Designing a minibinder against a VOC family protein

The target is a VOC family protein from Bacillaceae.

Target sequence: MKQFQLLNWVVEVDVEKTREFYRNEMEQCDCLYCENYRIACKSIDSSINDVFTSLGIQPAMPSHLSEFGDTEGLHLYIGHYHIVGHLIEGRYCTDSETDEMNVATIGNFTIWLEKELTFVHDELPRPVLQLAFEVGLPWVLSEKPED

Starting binder sequence: SRHLRHMVARLKLKAARLYGFLKRILRTEQRATGNPDHLRTYNEWEAELDARHADYLRRVNDPGATDEERIAISQEFIKWMRQLLKDIAALAAQ

A model of the two together, with the target as the first chain:
């Protein structure tokens, strides 16, 4: 495992096991909003893209993803990724304790760590970090969403 | 069924995520606004959001509800919260 300073957090990550997990073909949601996310991720800011790839994450493959509508042409996405690793220093964000000290911004992404794990693939090695995010992304498909 | 229970779980997480996001942006706008009319509106929206969230949790966790009912209850609350998000964005842009 390798230690990372991730903004307000120090994490210990097995990058190779994380990367190996993301090399597998995983079933992806094929709805229009999820397809848009996968395509728009190809053009995310290099600052956040470099963070994701250094952790072993494939940005197009979140473990959970939801879309919540657009504001001024940017669609709100909230979801999370899983990483093989654990938290060394810093705070988890919880439903009852949400403040500026336990979230961080890189590019146009807001990210945080969550203690309660959901939708973890059975094949992902332990221990598991859940890295959640919020991001506004443009609509990049020729097919327009209903709204 | 197992498929319906899975969908209930996904919708409950979606609802929880949108609720948390709305709470954060309302607090941000409450702190940032210098307009007392806007502040009053953000406060009223937060109070209604919390009341509807409590009602949602009571209804979705009712042991007498079916999974089909839990799906509908979750979709209803998510729809209302999506409209609130639009309303907050519009007020903040003024």

All structures and binding outcomes here are computed, not measured.

Problem: What does R10V, in the binder's first helix, do to the starting design?

Solution: Predicted binding is improved, and this mutant becomes the current lead. Valine rests against target F119 as arginine does, while binder R31 loses its salt bridge to target E100. A compact nonpolar group may suit the aromatic ring better, though the contacts alone do not explain the gain.

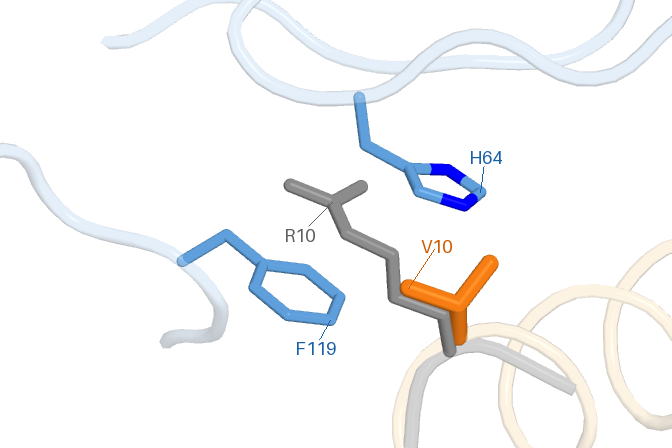
R10V beside target H64 and F119, with the old side chain gray, the new one orange and target residues blue. Dashes in these pictures mark polar contacts in a single prediction; the discussion ignores those that don't recur across predictions.

Problem: How does A9K + R24A, also in helix 1, compare with the current lead?

Solution: Predicted binding is much weaker. In the lead, binder A9 touches target F119 and binder R24 forms a salt bridge with target E134. The mutant cannot be placed reliably, and either the added charge or the removed one could be responsible.

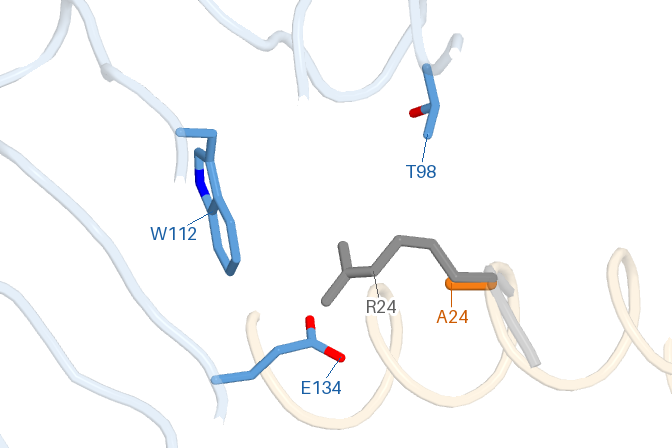
R24A laid onto the earlier design's pose, with target T98, W112 and E134.

Problem: What follows from R17V in helix 1?

Solution: The modelled interface deteriorates sharply. Arginine lies against target F68 and I78, hydrogen-bonds to H80 and pairs with E114. Valine can form neither polar link, which may be why no dependable binding arrangement emerges.

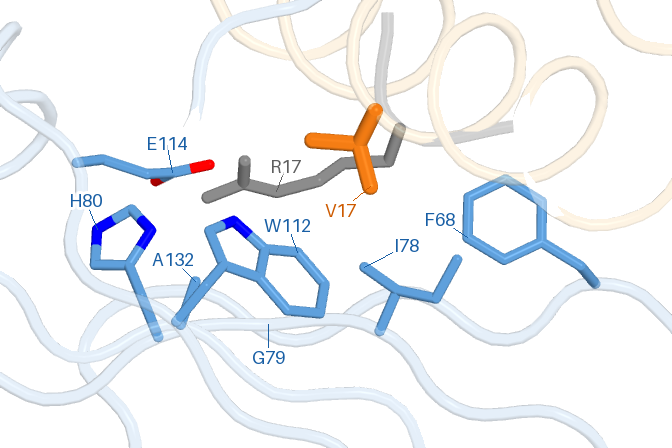
R17V near target F68, I78, H80 and E114.

Problem: How does the helix 1 pair R24I + R27K fare?

Solution: It is predicted to be very damaging, leaving the binder's placement uncertain. Isoleucine cannot keep the salt bridge to target E134, whereas binder R27 only grazes target T98. Both mutants lacking R24 fare badly, suggesting that it matters, but neither isolates it.

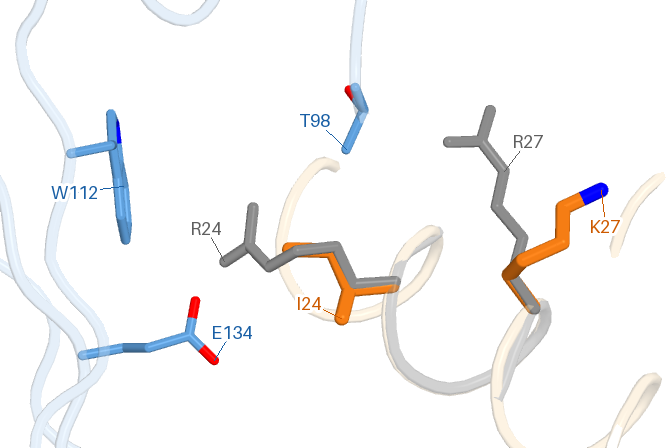
R24I + R27K laid onto the earlier design's pose, with target T98, W112 and E134.

Problem: What happens with L18M + L85E, in helices 1 and 3?

Solution: Predicted binding is greatly reduced, and the modelled complex is unreliable. In the lead, binder L18 sits against target F68, and binder L85 brushes target F68 and L76. A negative charge beside this hydrophobic patch may be costly, although methionine could contribute too.

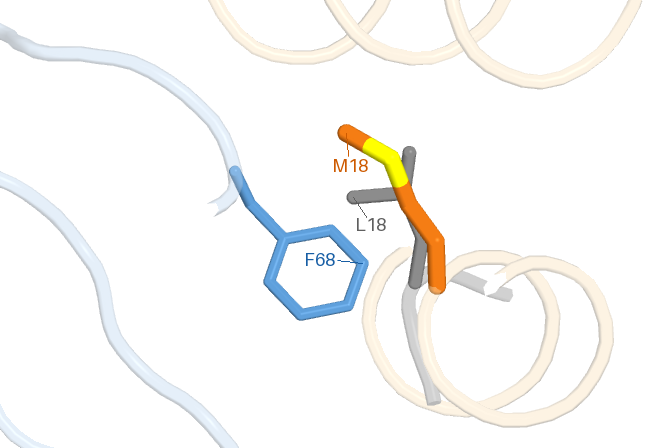
L18M beside target F68.

Problem: What is the effect of K14Q in helix 1?

Solution: The modelled interface improves greatly, and K14Q joins the current lead. Glutamine keeps lysine's packing against target S66 and F68 and adds a hydrogen bond to S66. That neutral amide plausibly accounts for the gain, even though binder R17 loses contact with target F68.

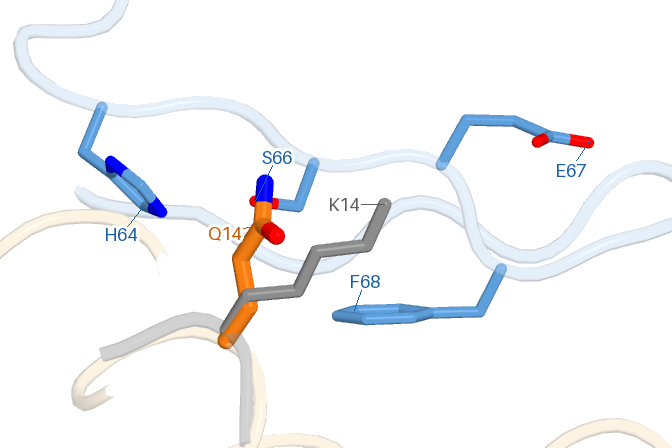
K14Q with target H64, S66, E67 and F68.

Problem: How does Q14T + F21Y, in helix 1, compare?

Solution: Predicted binding is weaker. Threonine still hydrogen-bonds to target S66 and touches F68, but no longer packs against S66. Tyrosine meets target L76, I78 and E134 just as phenylalanine does. The cost could lie in threonine's shorter reach or tyrosine's added hydroxyl.

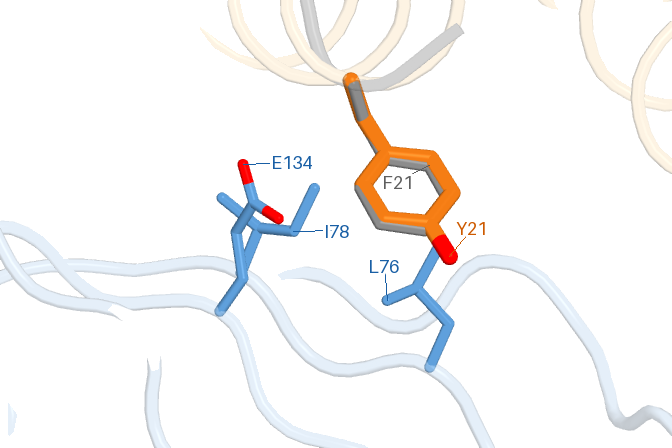
F21Y with target L76, I78 and E134.

Problem: What does R17Y do?

Solution: It is predicted to be advantageous and is carried forward. Tyrosine gives up the salt bridge to target E114 but hydrogen-bonds to both E114 and H80. Its packing extends beyond target I78 to H64, G79, W112 and E114, suggesting that a broad ring with a polar tip fills this site better.

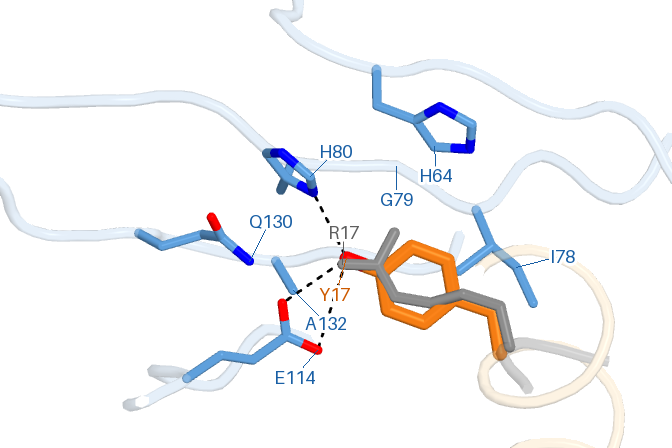
R17Y among target H64, I78, G79, H80 and E114.

Problem: What comes of Y17T + R27H?

Solution: The modelled interface deteriorates severely. Threonine reaches only target F68 and I78, without tyrosine's hydrogen bonds. Binder R27, which in this lead bonds to the backbone of target T98 and pairs with E100, gives way to a histidine with no lasting contact. Binder Q14 also loses target F68. Either replacement may contribute.

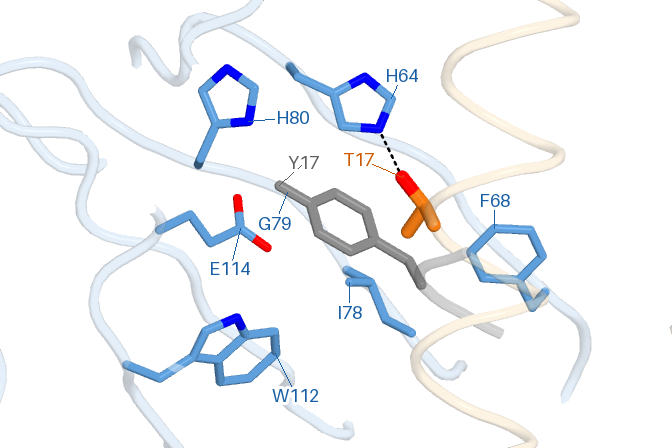
Y17T with target F68, I78, H80 and E114.

Problem: How does L13N, in helix 1, affect the design?

Solution: Predicted binding is reduced. Asparagine keeps leucine's contacts with target H64 and F119 and adds a hydrogen bond to T118, while binder Y17 gains target A132. The new bond perhaps fails to repay the cost of taking an amide out of water.

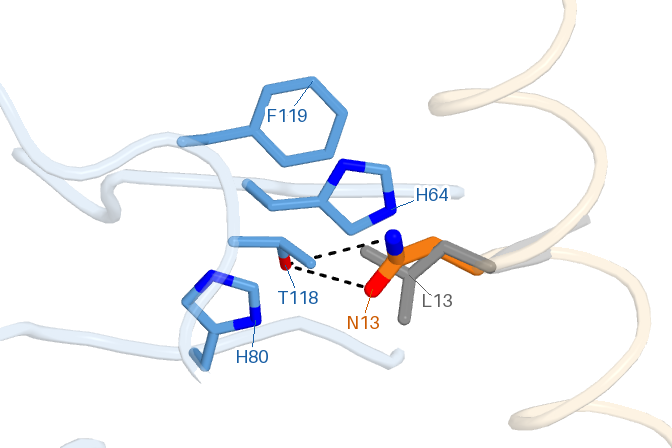
L13N with target H64, H80, T118 and F119.

Problem: What about Y17S + Y19Q in helix 1?

Solution: This pair is predicted to be highly damaging. Serine touches only target F68 and I78, losing the bonds to H80 and E114. Binder position 19 makes no stable target contact before or after, so Y17S is the likelier cause, though it is not tested alone.

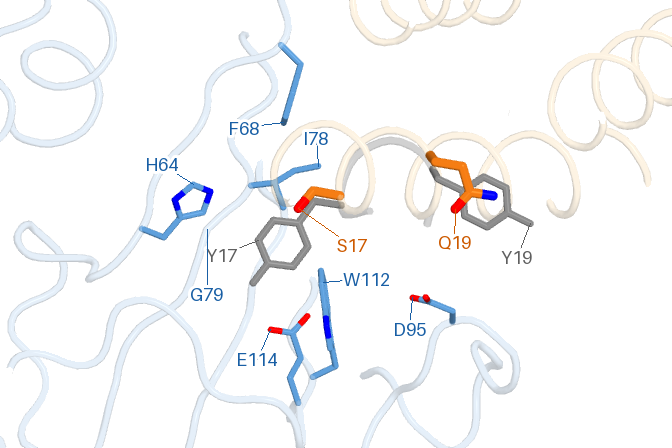
Y17S + Y19Q with target F68, I78, D95, W112 and E114.

Problem: What results from Q14V?

Solution: Predicted binding is far weaker. Valine retains target F68 but loses both the packing and the hydrogen bond with S66. The binder shifts, and its R31 no longer pairs with target E100 as it does in this lead. Glutamine may therefore help hold the helix in position.

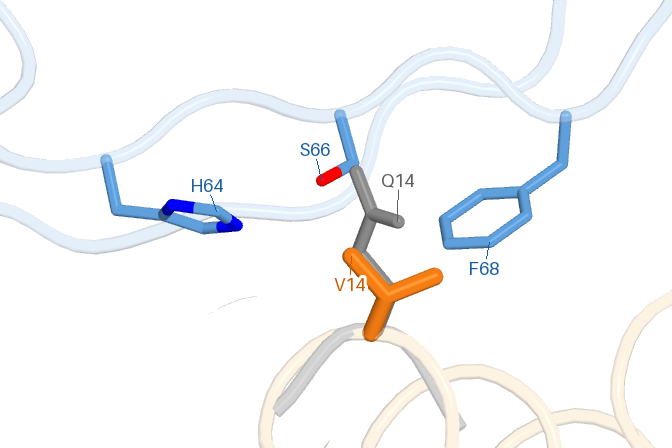
Q14V with target H64, S66 and F68.

Problem: How does K23R, in helix 1, fare?

Solution: Predicted binding is essentially unchanged, and the current lead keeps K23. Both side chains are positively charged, and neither engages the target consistently.

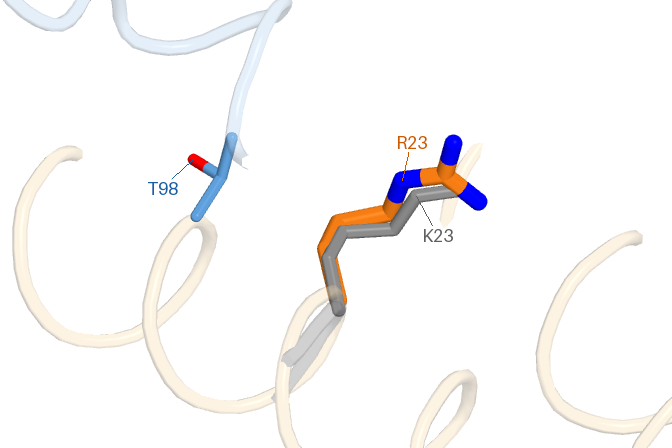
K23R near target T98.

Problem: What happens with I25R + L85H, in helices 1 and 3?

Solution: Predicted binding is stronger, and both replacements enter the current lead. Arginine forms a salt bridge with target E72, where isoleucine has no regular partner. Histidine settles against target T71 and L76, whereas leucine only skims F68 and L76. Binder A89 gains target E72, while binder A9 and R82 lose, respectively, packing with target F119 and a bond to the target E67 backbone. Better engagement of the target's E72 loop may explain the gain, but neither replacement can be credited alone.

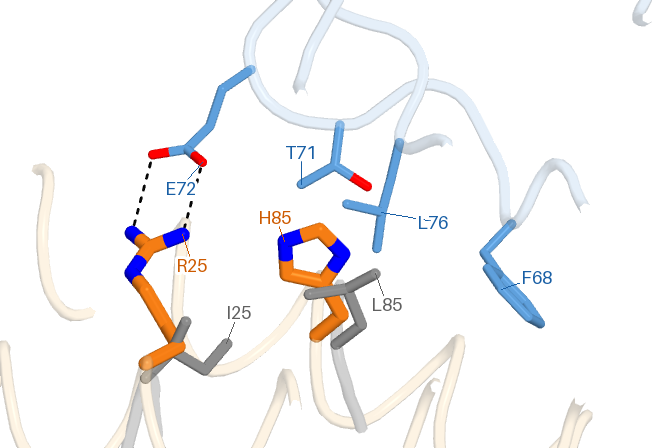
I25R + L85H with target F68, T71, E72 and L76.

Problem: What does A9F do?

Solution: It is predicted to be tolerated, without benefit, and is not kept. Phenylalanine lies against target T118 and F119, where alanine scarcely reaches F119. Extra contact here apparently adds little.

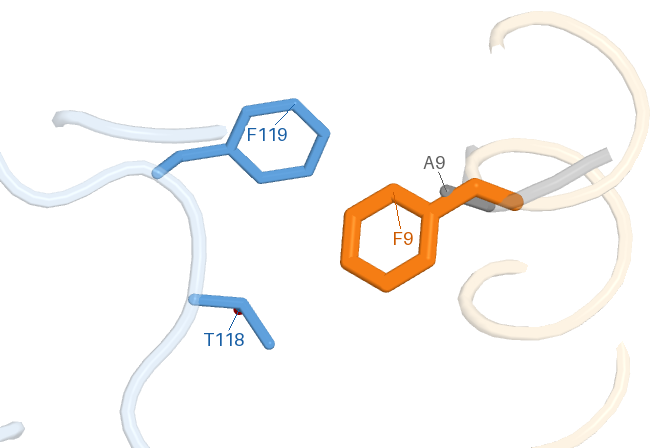
A9F with target T118 and F119.

Problem: How does Y17I compare?

Solution: The modelled interface deteriorates markedly. Isoleucine touches only target F68 and I78, losing tyrosine's hydrogen bonds and wider packing. Binder R24 loses target V103, binder R25 loses target E72, and binder A89 moves from target E72 to T71. Hydrophobicity alone seems insufficient at position 17.

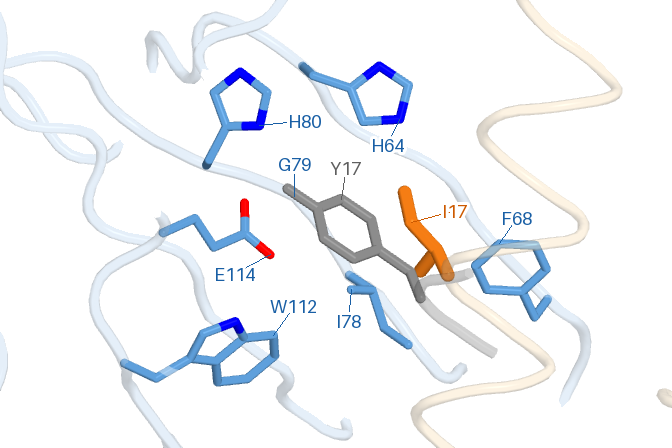
Y17I with target F68, I78, H80, W112 and E114.

Problem: What is the effect of R2E, near the start of helix 1?

Solution: Predicted binding stays about the same, so the current lead retains R2. Neither residue has a persistent target contact, which probably explains why reversing the charge matters little.

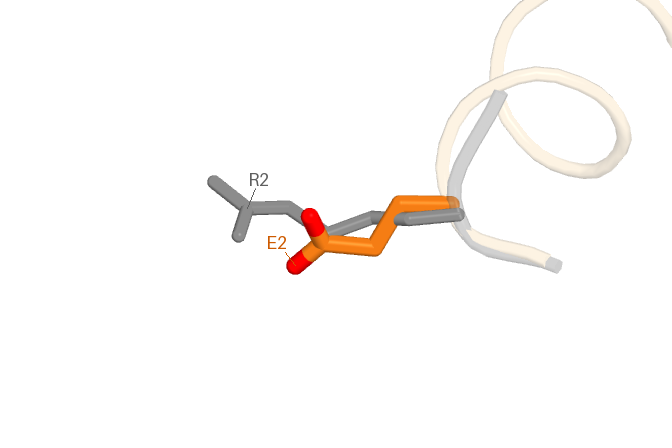
R2E, with no target residue close enough to draw.

Problem: What follows from Q14Y?

Solution: Predicted binding is reduced. Tyrosine still packs against target S66 and F68, but hydrogen-bonds to the E67 backbone instead of S66. Binder Y17 loses target H64 and binder R24 loses target V103, suggesting that the larger ring disturbs the fit elsewhere.

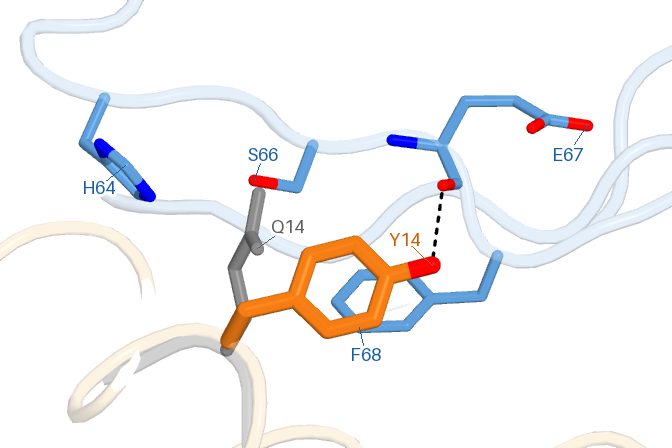
Q14Y with target H64, S66, E67 and F68.

The best design overall carries R10V + K14Q + R17Y + I25R + L85H. Its predicted binding is much stronger than the starting design's, and its interface is modelled with confidence.

Final binder sequence: SRHLRHMVAVLKLQAAYLYGFLKRRLRTEQRATGNPDHLRTYNEWEAELDARHADYLRRVNDPGATDEERIAISQEFIKWMRQLHKDIAALAAQ

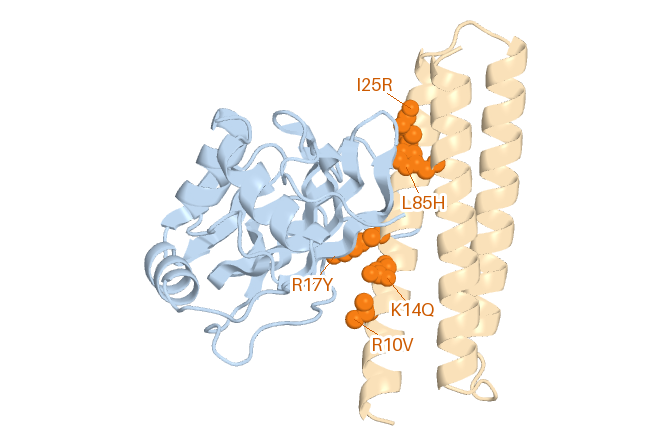
The whole final complex, with the target pale blue, the binder pale orange and side chains that differ from the start as orange spheres.

The predictions favor an interface carried mainly by binder helix 1. Position 17 does best with tyrosine, which packs broadly across the target's strands and hydrogen-bonds to H80 and E114. Position 14 does best with glutamine, which both packs against and bonds to target S66. Around them, nonpolar binder V10 and L13 cover target F119, binder L18 meets target F68, and binder F21 meets target L76 and I78.

Farther along, the favored design pairs binder R24, R25 and R31 with target E134, E72 and E100, respectively. Binder R82, H85 and A89 add support from helix 3, although R25 and H85 are assessed only together. The predictions argue against small or aliphatic residues at binder position 17, valine or tyrosine at 14 and asparagine at 13, and, less certainly, against removing R24 or placing an acid at 85. The replacements R2E, A9F and K23R offer no predicted advantage.